# Engineering a minibinder against beta-phosphoglucomutase

The target is beta-phosphoglucomutase from Breznakia.

Target sequence: MAIIFDFNGTMFDDAKYHDFAWKKISTELRGYPLSEDELKQHIHGKTNEKIISYLIDTDFETNKIISLKKEQLYRELVKKEEAGELVDGLREFLDYLKEQNIPITIASASIKENIDFFYSFFNLETWFKKEDIVFDDGTHKNKITMFKKAADHMGVNIKDCIVFEDSISGIKYAKEAGCTQIIGIHKTLSISDAVLTIRDFKDQRIYTLIKEENTI

Starting binder sequence: MKNLTRKEFLKLLKFVEKNFGLSNSIVRFILDYFSDGDEAFKRLTDWIISKFKRKGIDYKDYL

Computed backbone of the complex, before any changes:
Amino acid sequence: MAIIFDFNGTMFDDAKYHDFAWKKISTELRGYPLSEDELKQHIHGKTNEKIISYLIDTDFETNKIISLKKEQLYRELVKKEEAGELVDGLREFLDYLKEQNIPITIASASIKENIDFFYSFFNLETWFKKEDIVFDDGTHKNKITMFKKAADHMGVNIKDCIVFEDSISGIKYAKEAGCTQIIGIHKTLSISDAVLTIRDFKDQRIYTLIKEENTI
Amino acid sequence: MKNLTRKEFLKLLKFVEKNFGLSNSIVRFILDYFSDGDEAFKRLTDWIISKFKRKGIDYKDYL
Repeated sequence: MAIIFDFNGTMFDDAKYHDFAWKKISTELRGYPLSEDELKQHIHGKTNEKIISYLIDTDFETNKIISLKKEQLYRELVKKEEAGELVDGLREFLDYLKEQNIPITIASASIKENIDFFYSFFNLETWFKKEDIVFDDGTHKNKITMFKKAADHMGVNIKDCIVFEDSISGIKYAKEAGCTQIIGIHKTLSISDAVLTIRDFKDQRIYTLIKEENTI
Repeated sequence: MKNLTRKEFLKLLKFVEKNFGLSNSIVRFILDYFSDGDEAFKRLTDWIISKFKRKGIDYKDYL
């Protein structure tokens, strides 16, 4: 049995930093910040490419450079705030998994620069091997192949993994990859394709689930 | 691949603005990003070279 963690929204509650970065980009590109309605309708749940296409009419190369600047602003905001903490109870849970010799890794839709930043900023070397972390390196169409690659890095099949995810699309892709044990992290997420939904890692049901998987 | 100096980049950017048609807001965005340091500048170098390549033009002719 092994565990795959999504990062953004799962290990790190970072929505406000993304929102602030997009508001700043909007002001730079069109002269005014995003409204709350625009955030809901055009930003949340959209790719960087689609968000930038909403903000300004431009070519592919310029869309990409704007995307890279937005990610740099996001990293700077996280660093400046020094308030970037992993989700409550996560460090204790990771310590428990390490004590139990349970293999763990991260599968993230973030770019390498973000992963390198997170690895250093959150001292992830305490629990994770950097070479096992799967990120967006331009070779993945969606998270299905990322989850499979993450399992392969740990020497297991994805069907024998537990996946922690906060997004509807991430949960869908984990299921499509063959994962049957998906734990959702969301304040209001209904339990559709997840076997369990928690608000943070203090929820003792995750420890019970891990112990049950280890008895067989 | 040969990296550009900052002076060379600004020269190419002026050419791109004048001849390829960048909006004022995009130019200001690029110049602001240009000020962010070496990582940003490396990405901007790739971006501007790609602009010339897309047009079938050798950027070295305009240095």

All structures and binding outcomes described here are predicted by computation, and none has been measured.

## The helix 2 face and its helix 3 neighbours

The first candidate carries Y33W, in the binder's helix 2, and is expected to enhance affinity. Tyr33 lies against target Ile65 and Lys69 and forms a hydrogen bond with target Gln72. Tryptophan preserves these interactions and extends the packing to target Leu68 and Gln72, although binder Phe29 loses contact with target Ile25. The larger indole probably covers more of this helical surface while still offering a hydrogen-bond donor. Y33W enters the working design.

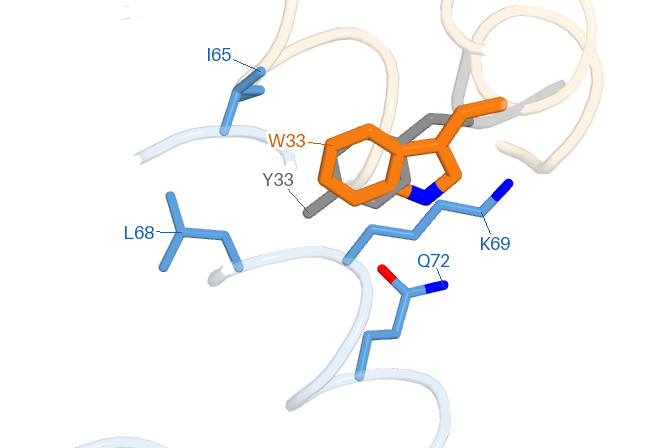
Y33W with target Ile65, Leu68, Lys69 and Gln72, the old side chain in gray, the new one in orange and the target residues in blue. Each close-up shows one of several predicted models, with close polar atoms joined by dashes; the description keeps to bonds found in a majority of the models.

Combining I26N and D32H, both in helix 2, is predicted to be severely deleterious. In the working design, Ile26 rests against target Ile56 and Thr62, while Asp32 forms a salt bridge with target Lys69 and sits near the like-charged target Glu28. The candidate cannot be placed reliably on the target, so its new contacts are unknown. Either a polar amide at a largely nonpolar contact or the loss of the charge pair could be responsible. Neither substitution is kept.

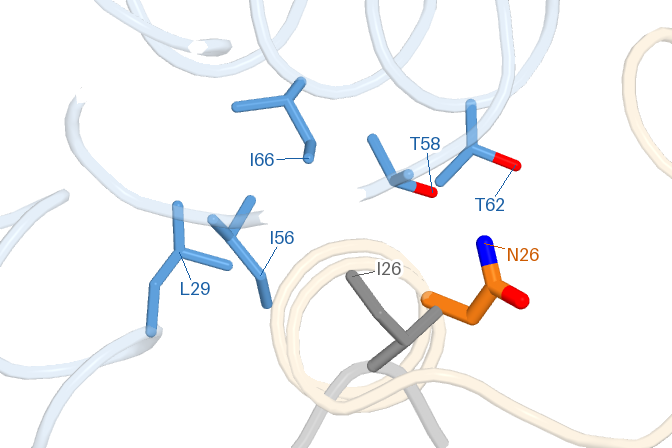
I26N laid onto the earlier design's pose, with target Leu29, Ile56, Thr58, Thr62 and Ile66.

D36S in helix 2, together with W47R in helix 3, is expected to reduce affinity sharply. Binder Asp36 hydrogen-bonds to target Gln72, close to target Glu76. Binder Trp47 covers target Glu61 and Ile65 and hydrogen-bonds to target Thr62. Again, no dependable model of the complex emerges. A flexible, charged arginine may be a poor replacement for the broad indole, but its effect cannot be separated from that of the serine. The working design is unchanged.

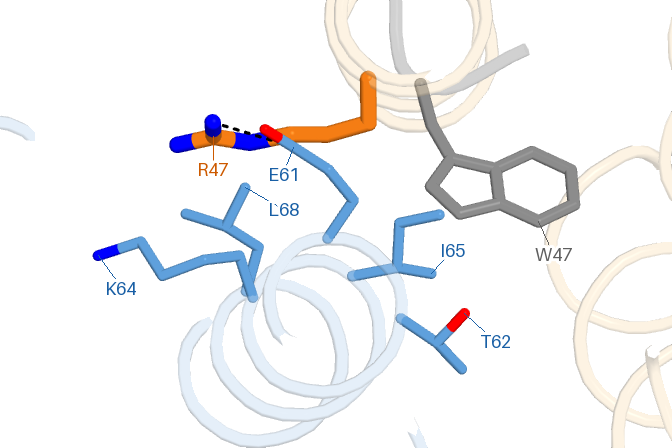
W47R with target Glu61, Thr62, Lys64, Ile65 and Leu68.

The helix 3 substitution E39D is predicted to be neutral. Glu39 only grazes target Arg75, and the shorter aspartate has no persistent partner. With the charge conserved, there seems to be little to lose. The working design retains Glu39.

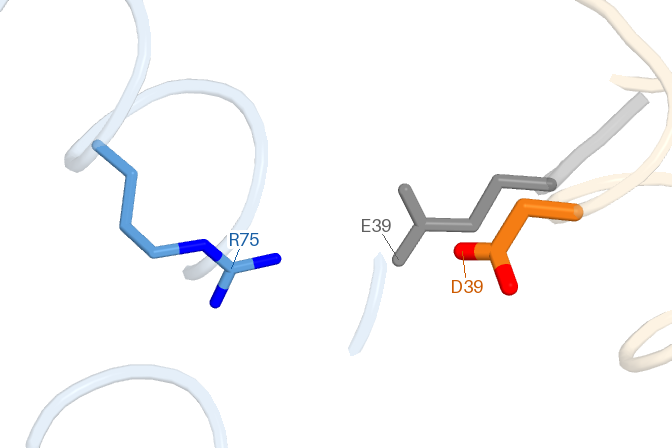
E39D with target Arg75.

The next candidate pairs S25D with I26F in helix 2 and is predicted to be very harmful. Ser25 sits at the fringe of target Glu28, Leu29 and Ile56, next to the contact that binder Ile26 makes with target Ile56 and Thr62. The candidate's placement is too uncertain to reveal new contacts. Aspartate might be repelled by target Glu28, or a phenyl ring might not fit where isoleucine does. Both substitutions are dropped.

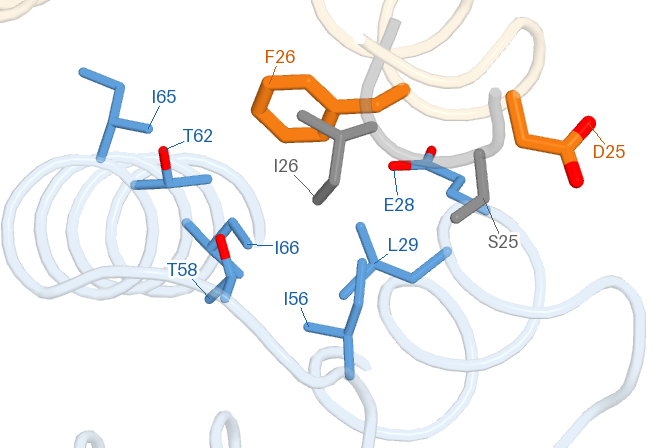
I26F and S25D with target Glu28, Leu29, Ile56, Thr58, Thr62, Ile65 and Ile66.

## Around target Leu68 and Lys69

Making D36E in helix 2 and R43I in helix 3 is predicted to be beneficial. Glu36 keeps the hydrogen bond to target Gln72 and remains near target Glu76, but it also reaches target Lys69 to form a salt bridge. Arg43 had lain against target Leu68 and paired with target Glu113, whereas Ile43 only brushes target Ile65 and Leu68. Binder Trp33 also loses its packing against target Gln72. The extra reach of glutamate plausibly outweighs these losses, though neither substitution is tested alone. Both join the working design.

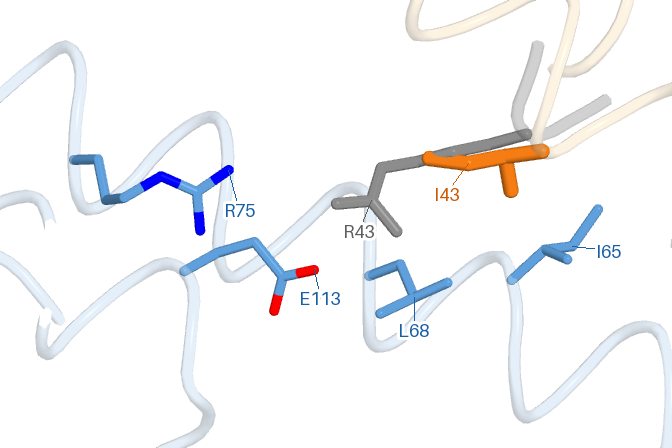
R43I with target Ile65, Leu68, Arg75 and Glu113.

I43W with W47L, both in helix 3, is expected to reduce affinity greatly. Trp43 meets target Leu68 more fully than isoleucine did. Leu47 still contacts target Glu61 and Ile65 but cannot supply the hydrogen bond to target Thr62, and binder Arg54 no longer lies along target Glu61. A tryptophan one helical turn away apparently cannot stand in for Trp47, although bulk at position 43 may carry its own cost. The pair is set aside.

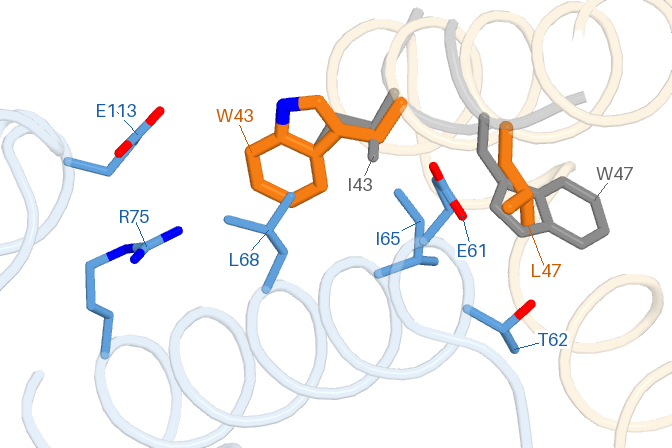
W47L and I43W with target Glu61, Thr62, Ile65, Leu68, Arg75 and Glu113.

## The edge beside target Glu28 and Ile56

A candidate with S23D, in a binder loop, and R28Y, in helix 2, is predicted to be harmless. Aspartate, like serine, makes only glancing contact with target Ile56. Binder Arg28 had skimmed target Glu28, and the tyrosine finds no lasting partner. Binder Phe29 regains its contact with target Ile25 without evident benefit. Both substituted positions appear peripheral, and the working design stays as it is.

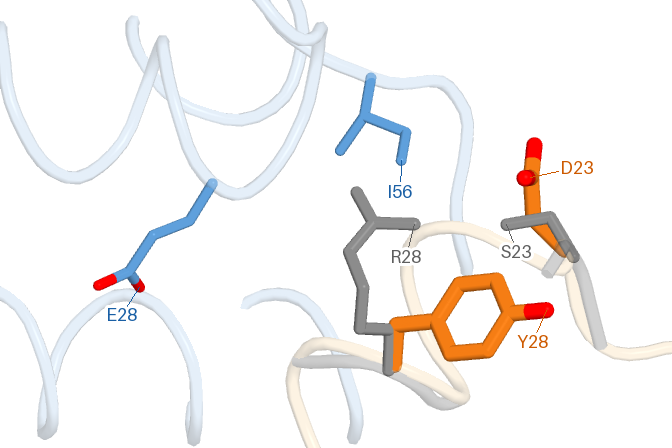
S23D and R28Y with target Glu28 and Ile56.

## Along helix 3

Introducing two histidines, W47H and R54H, is predicted to be strongly deleterious. His47 touches target Glu61, Thr62 and Ile65 but lacks the tryptophan's hydrogen bond to Thr62. Arg54 had both packed against target Glu61 and formed a salt bridge with it, and His54 does neither. Elsewhere, binder Lys51 gains a hydrogen bond to target Thr62, and binder Phe29 loses target Glu28. Smaller and mostly uncharged, histidine probably replaces neither the indole's surface nor the arginine's reach and charge. Trp47 and Arg54 remain.

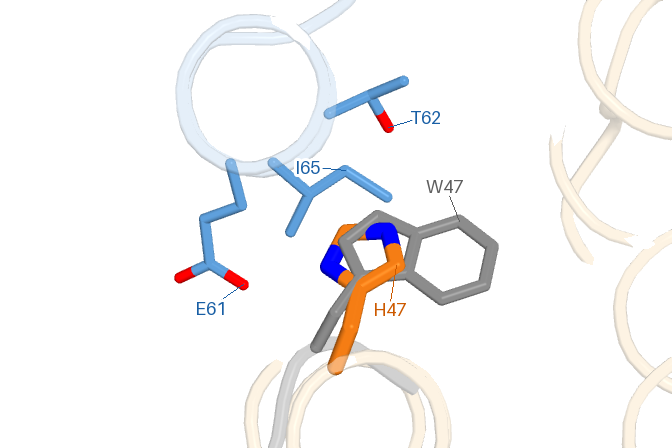
W47H with target Glu61, Thr62 and Ile65.

T45I is expected to leave affinity about the same. Neither threonine nor isoleucine at this helix 3 position engages the target consistently, which would account for the indifference. The substitution is not carried forward.

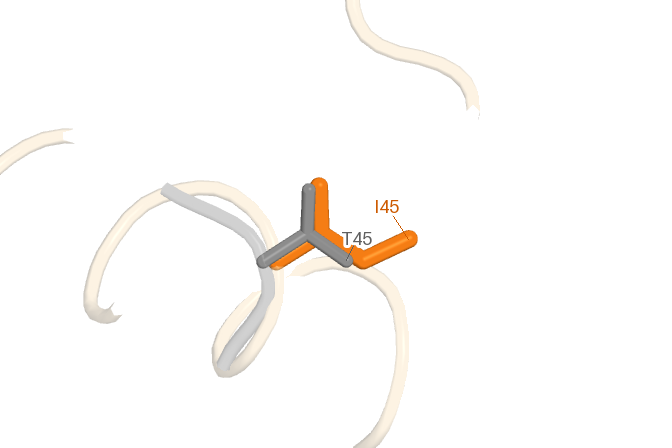
T45I, with no target residue close enough to be drawn.

Together, I43E and S50G are predicted to be harmful. Before and after, binder position 43 lightly touches target Ile65 and Leu68, and position 50 lightly touches target Glu61, so the contacts do not explain the result. On general grounds, a carboxylate is poorly suited to nonpolar neighbours, and glycine tends to destabilize a helix. Neither is adopted.

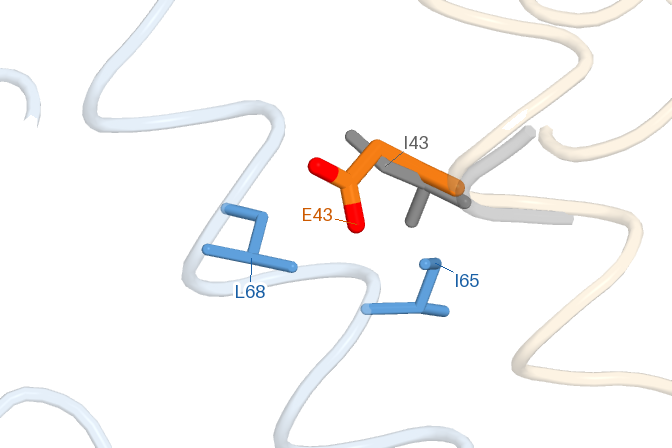
I43E with target Ile65 and Leu68.

## Helix 2 and its surroundings

The helix 2 substitutions I26L and E36L are jointly expected to reduce affinity. Leu26 meets the same target residues as isoleucine, Ile56 and Thr62. Leu36, however, gives up the salt bridge to target Lys69 and the hydrogen bond to target Gln72 without finding another partner. Contacts gained between binder Phe29 and target Ile25, and between binder Glu39 and target Arg75, do not compensate. The lost polar interactions are the likelier cause, though a contribution from Leu26 cannot be excluded. The working design keeps Ile26 and Glu36.

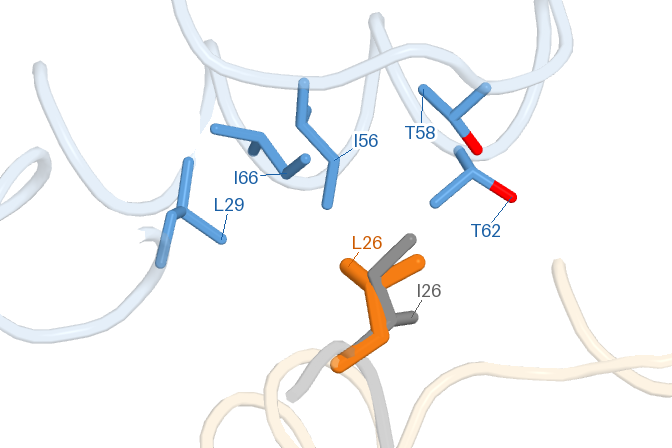
I26L with target Leu29, Ile56, Thr58, Thr62 and Ile66.

I26G plus I30L, also in helix 2, is predicted to be highly deleterious. Glycine loses the isoleucine's contact with target Ile56 and scarcely reaches target Thr62, while Leu30 settles onto target Ile65, which Ile30 only grazed. The binder shifts, bringing its Leu22 against target Glu61 and Ile65 and giving its Ser23 a backbone hydrogen bond with target Asp59. Meanwhile, binder Phe29 loses target Glu28, and binder Trp47 loses its packing against target Glu61 and its bond to Thr62. The Ile26 side chain may therefore help set the binder's position. The candidate is discarded.

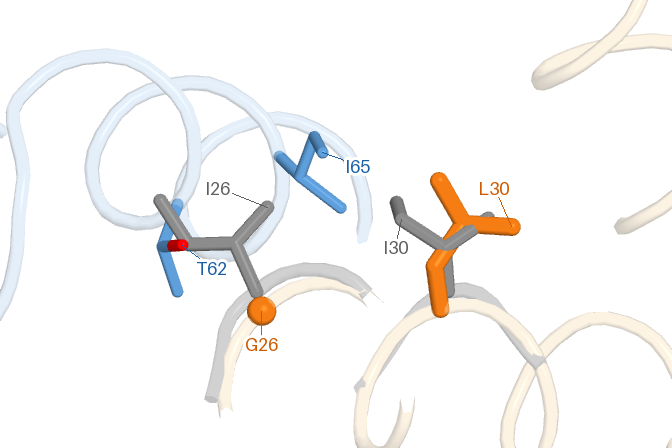
I26G and I30L with target Thr62 and Ile65, the old binder laid onto the new pose.

On its own, R28M in helix 2 is predicted to be neutral. The arginine's marginal contact with target Glu28 disappears, and methionine makes no stable replacement. As the earlier tyrosine suggested, a positive charge here seems to contribute little. Arg28 stays in the working design.

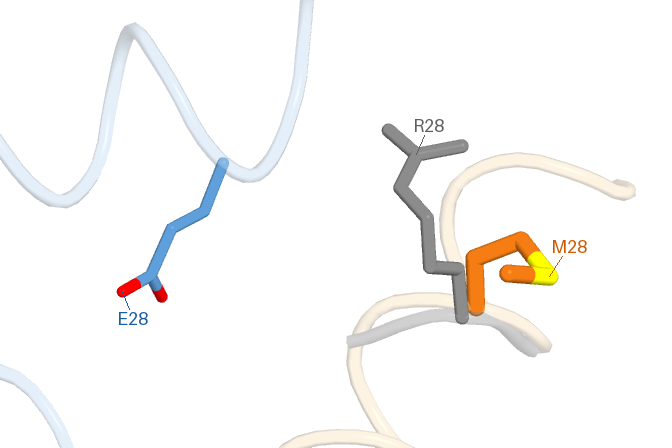
Binder R28M with target Glu28.

The reversion W33Y is predicted to be harmful. Trp33 spans target Ile65, Leu68 and Lys69 and hydrogen-bonds to target Gln72, whereas tyrosine in this background retains only Lys69. Packing also lapses between binder Phe29 and target Glu28, and between binder Arg54 and target Glu61. This agrees with the first candidate and suggests that the indole helps seat the wider interface. Trp33 is retained.

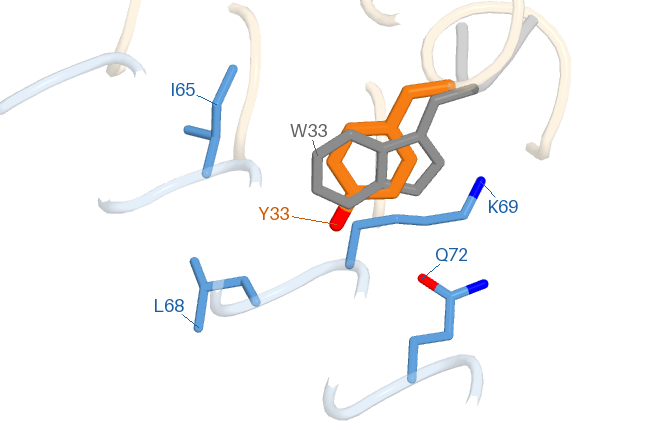
W33Y with target Ile65, Leu68, Lys69 and Gln72.

Pairing D32S in helix 2 with I43E in helix 3 is predicted to be deleterious. Asp32 has no persistent target contact in the current working design, and neither does serine. Glu43 exchanges the isoleucine's light contacts with target Ile65 and Leu68 for a position near the like-charged target Glu113. Both candidates containing I43E fare worse, which casts suspicion on an acid here, but each has a second substitution and only this one shows the possible repulsion. The working design does not change.

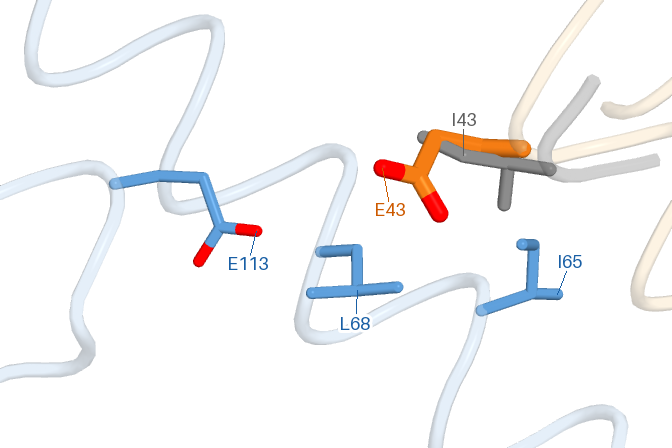
I43E with target Ile65, Leu68 and Glu113.

With S23K in the loop and W33F in helix 2, the next candidate is expected to reduce affinity substantially. Ser23 had only brushed target Ile56, and lysine now hydrogen-bonds to the backbone of target Asp57. Phe33 keeps target Lys69 but loses Ile65, Leu68 and the bond to Gln72, and binder Phe29 again loses target Glu28. The resemblance to W33Y points to the smaller ring, which here also lacks a donor, although Lys23 may add to the cost. Neither substitution is kept.

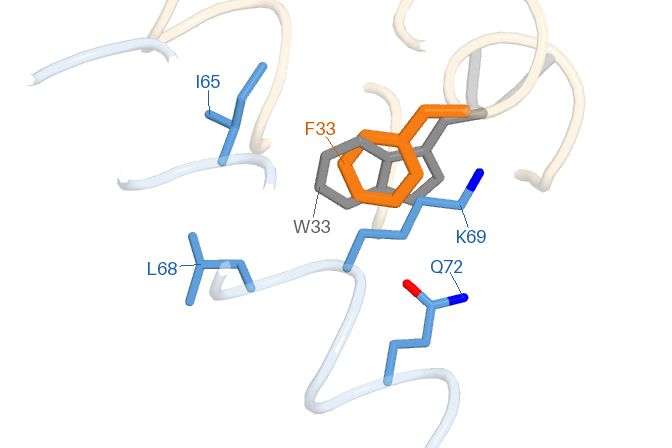
W33F with target Ile65, Leu68, Lys69 and Gln72.

## Helix 3 beside target Glu61

The adjacent substitutions S50A and K51L are predicted to be helpful. Ala50 gives up the serine's faint contact with target Glu61, and Leu51 trades the lysine's salt bridge with target Asp59 for packing against Glu61. Binder Phe29 and Ile30 both close onto target Ile65. In exchange, binder Ile26 loses target Ile56, binder Trp47 loses its packing against target Glu61 and its bond to Thr62, and binder Glu36 comes near the like-charged target Glu28. Better burial of target Ile65 and alanine's preference for helices may explain the gain, but the two substitutions cannot be credited separately. Both enter the working design.

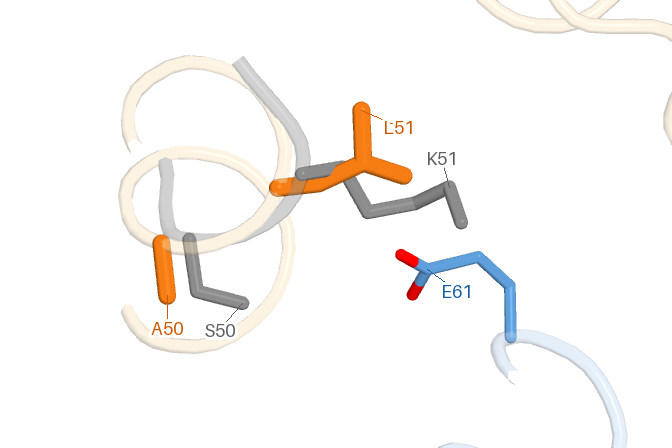
K51L and S50A with target Glu61, the old binder laid onto the new pose.

## The interface as a whole

The best design carries Y33W, D36E, R43I, S50A and K51L. Together they are expected to enhance affinity greatly over the starting binder, and the interface is modelled with confidence.

Final binder sequence: MKNLTRKEFLKLLKFVEKNFGLSNSIVRFILDWFSEGDEAFKILTDWIIALFKRKGIDYKDYL

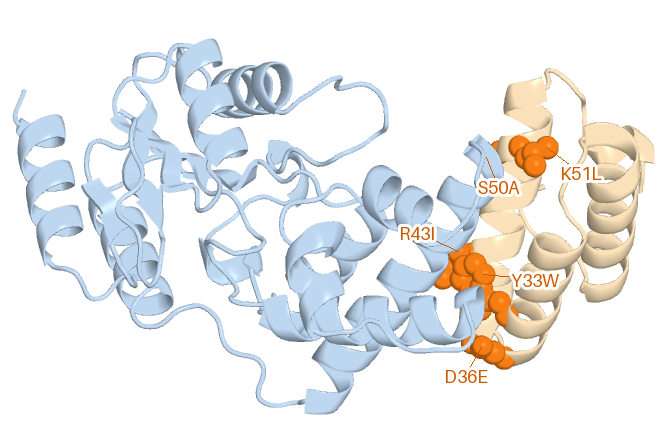
The final complex, with the target in pale blue, the binder in pale orange and the side chains that differ from the start as orange spheres.

The predictions favor a binder that surrounds target Ile65 with aromatic and aliphatic side chains: Phe29, Ile30, Trp33 and Trp47. The evidence is clearest for tryptophan at position 33, which also covers target Leu68 and Lys69 and hydrogen-bonds to Gln72. In the final model, Trp47 also lies against target Lys64 and hydrogen-bonds to Glu61. Phe29, never substituted, extends to target Glu28, Leu29, Ile66 and Lys69. Aliphatic residues flank this core, with Ile26 on target Thr62, Ile43 on target Leu68 and Gln72, and Leu51 on target Glu61.

At the rim, the predictions favor long side chains of complementary charge: Glu36 for target Lys69 and Arg54 for target Glu61. Glu39 also pairs with target Arg75, although aspartate was tolerated there earlier. Binder positions 28 and 45 appear permissive.

The models argue most directly against smaller rings at binder position 33. With less certainty, because the substitutions came in pairs, they also argue against replacing Trp47, placing a polar, aromatic or glycine residue at 26, removing the charge at 36 or 54, and introducing an acid at 43 or a glycine at 50.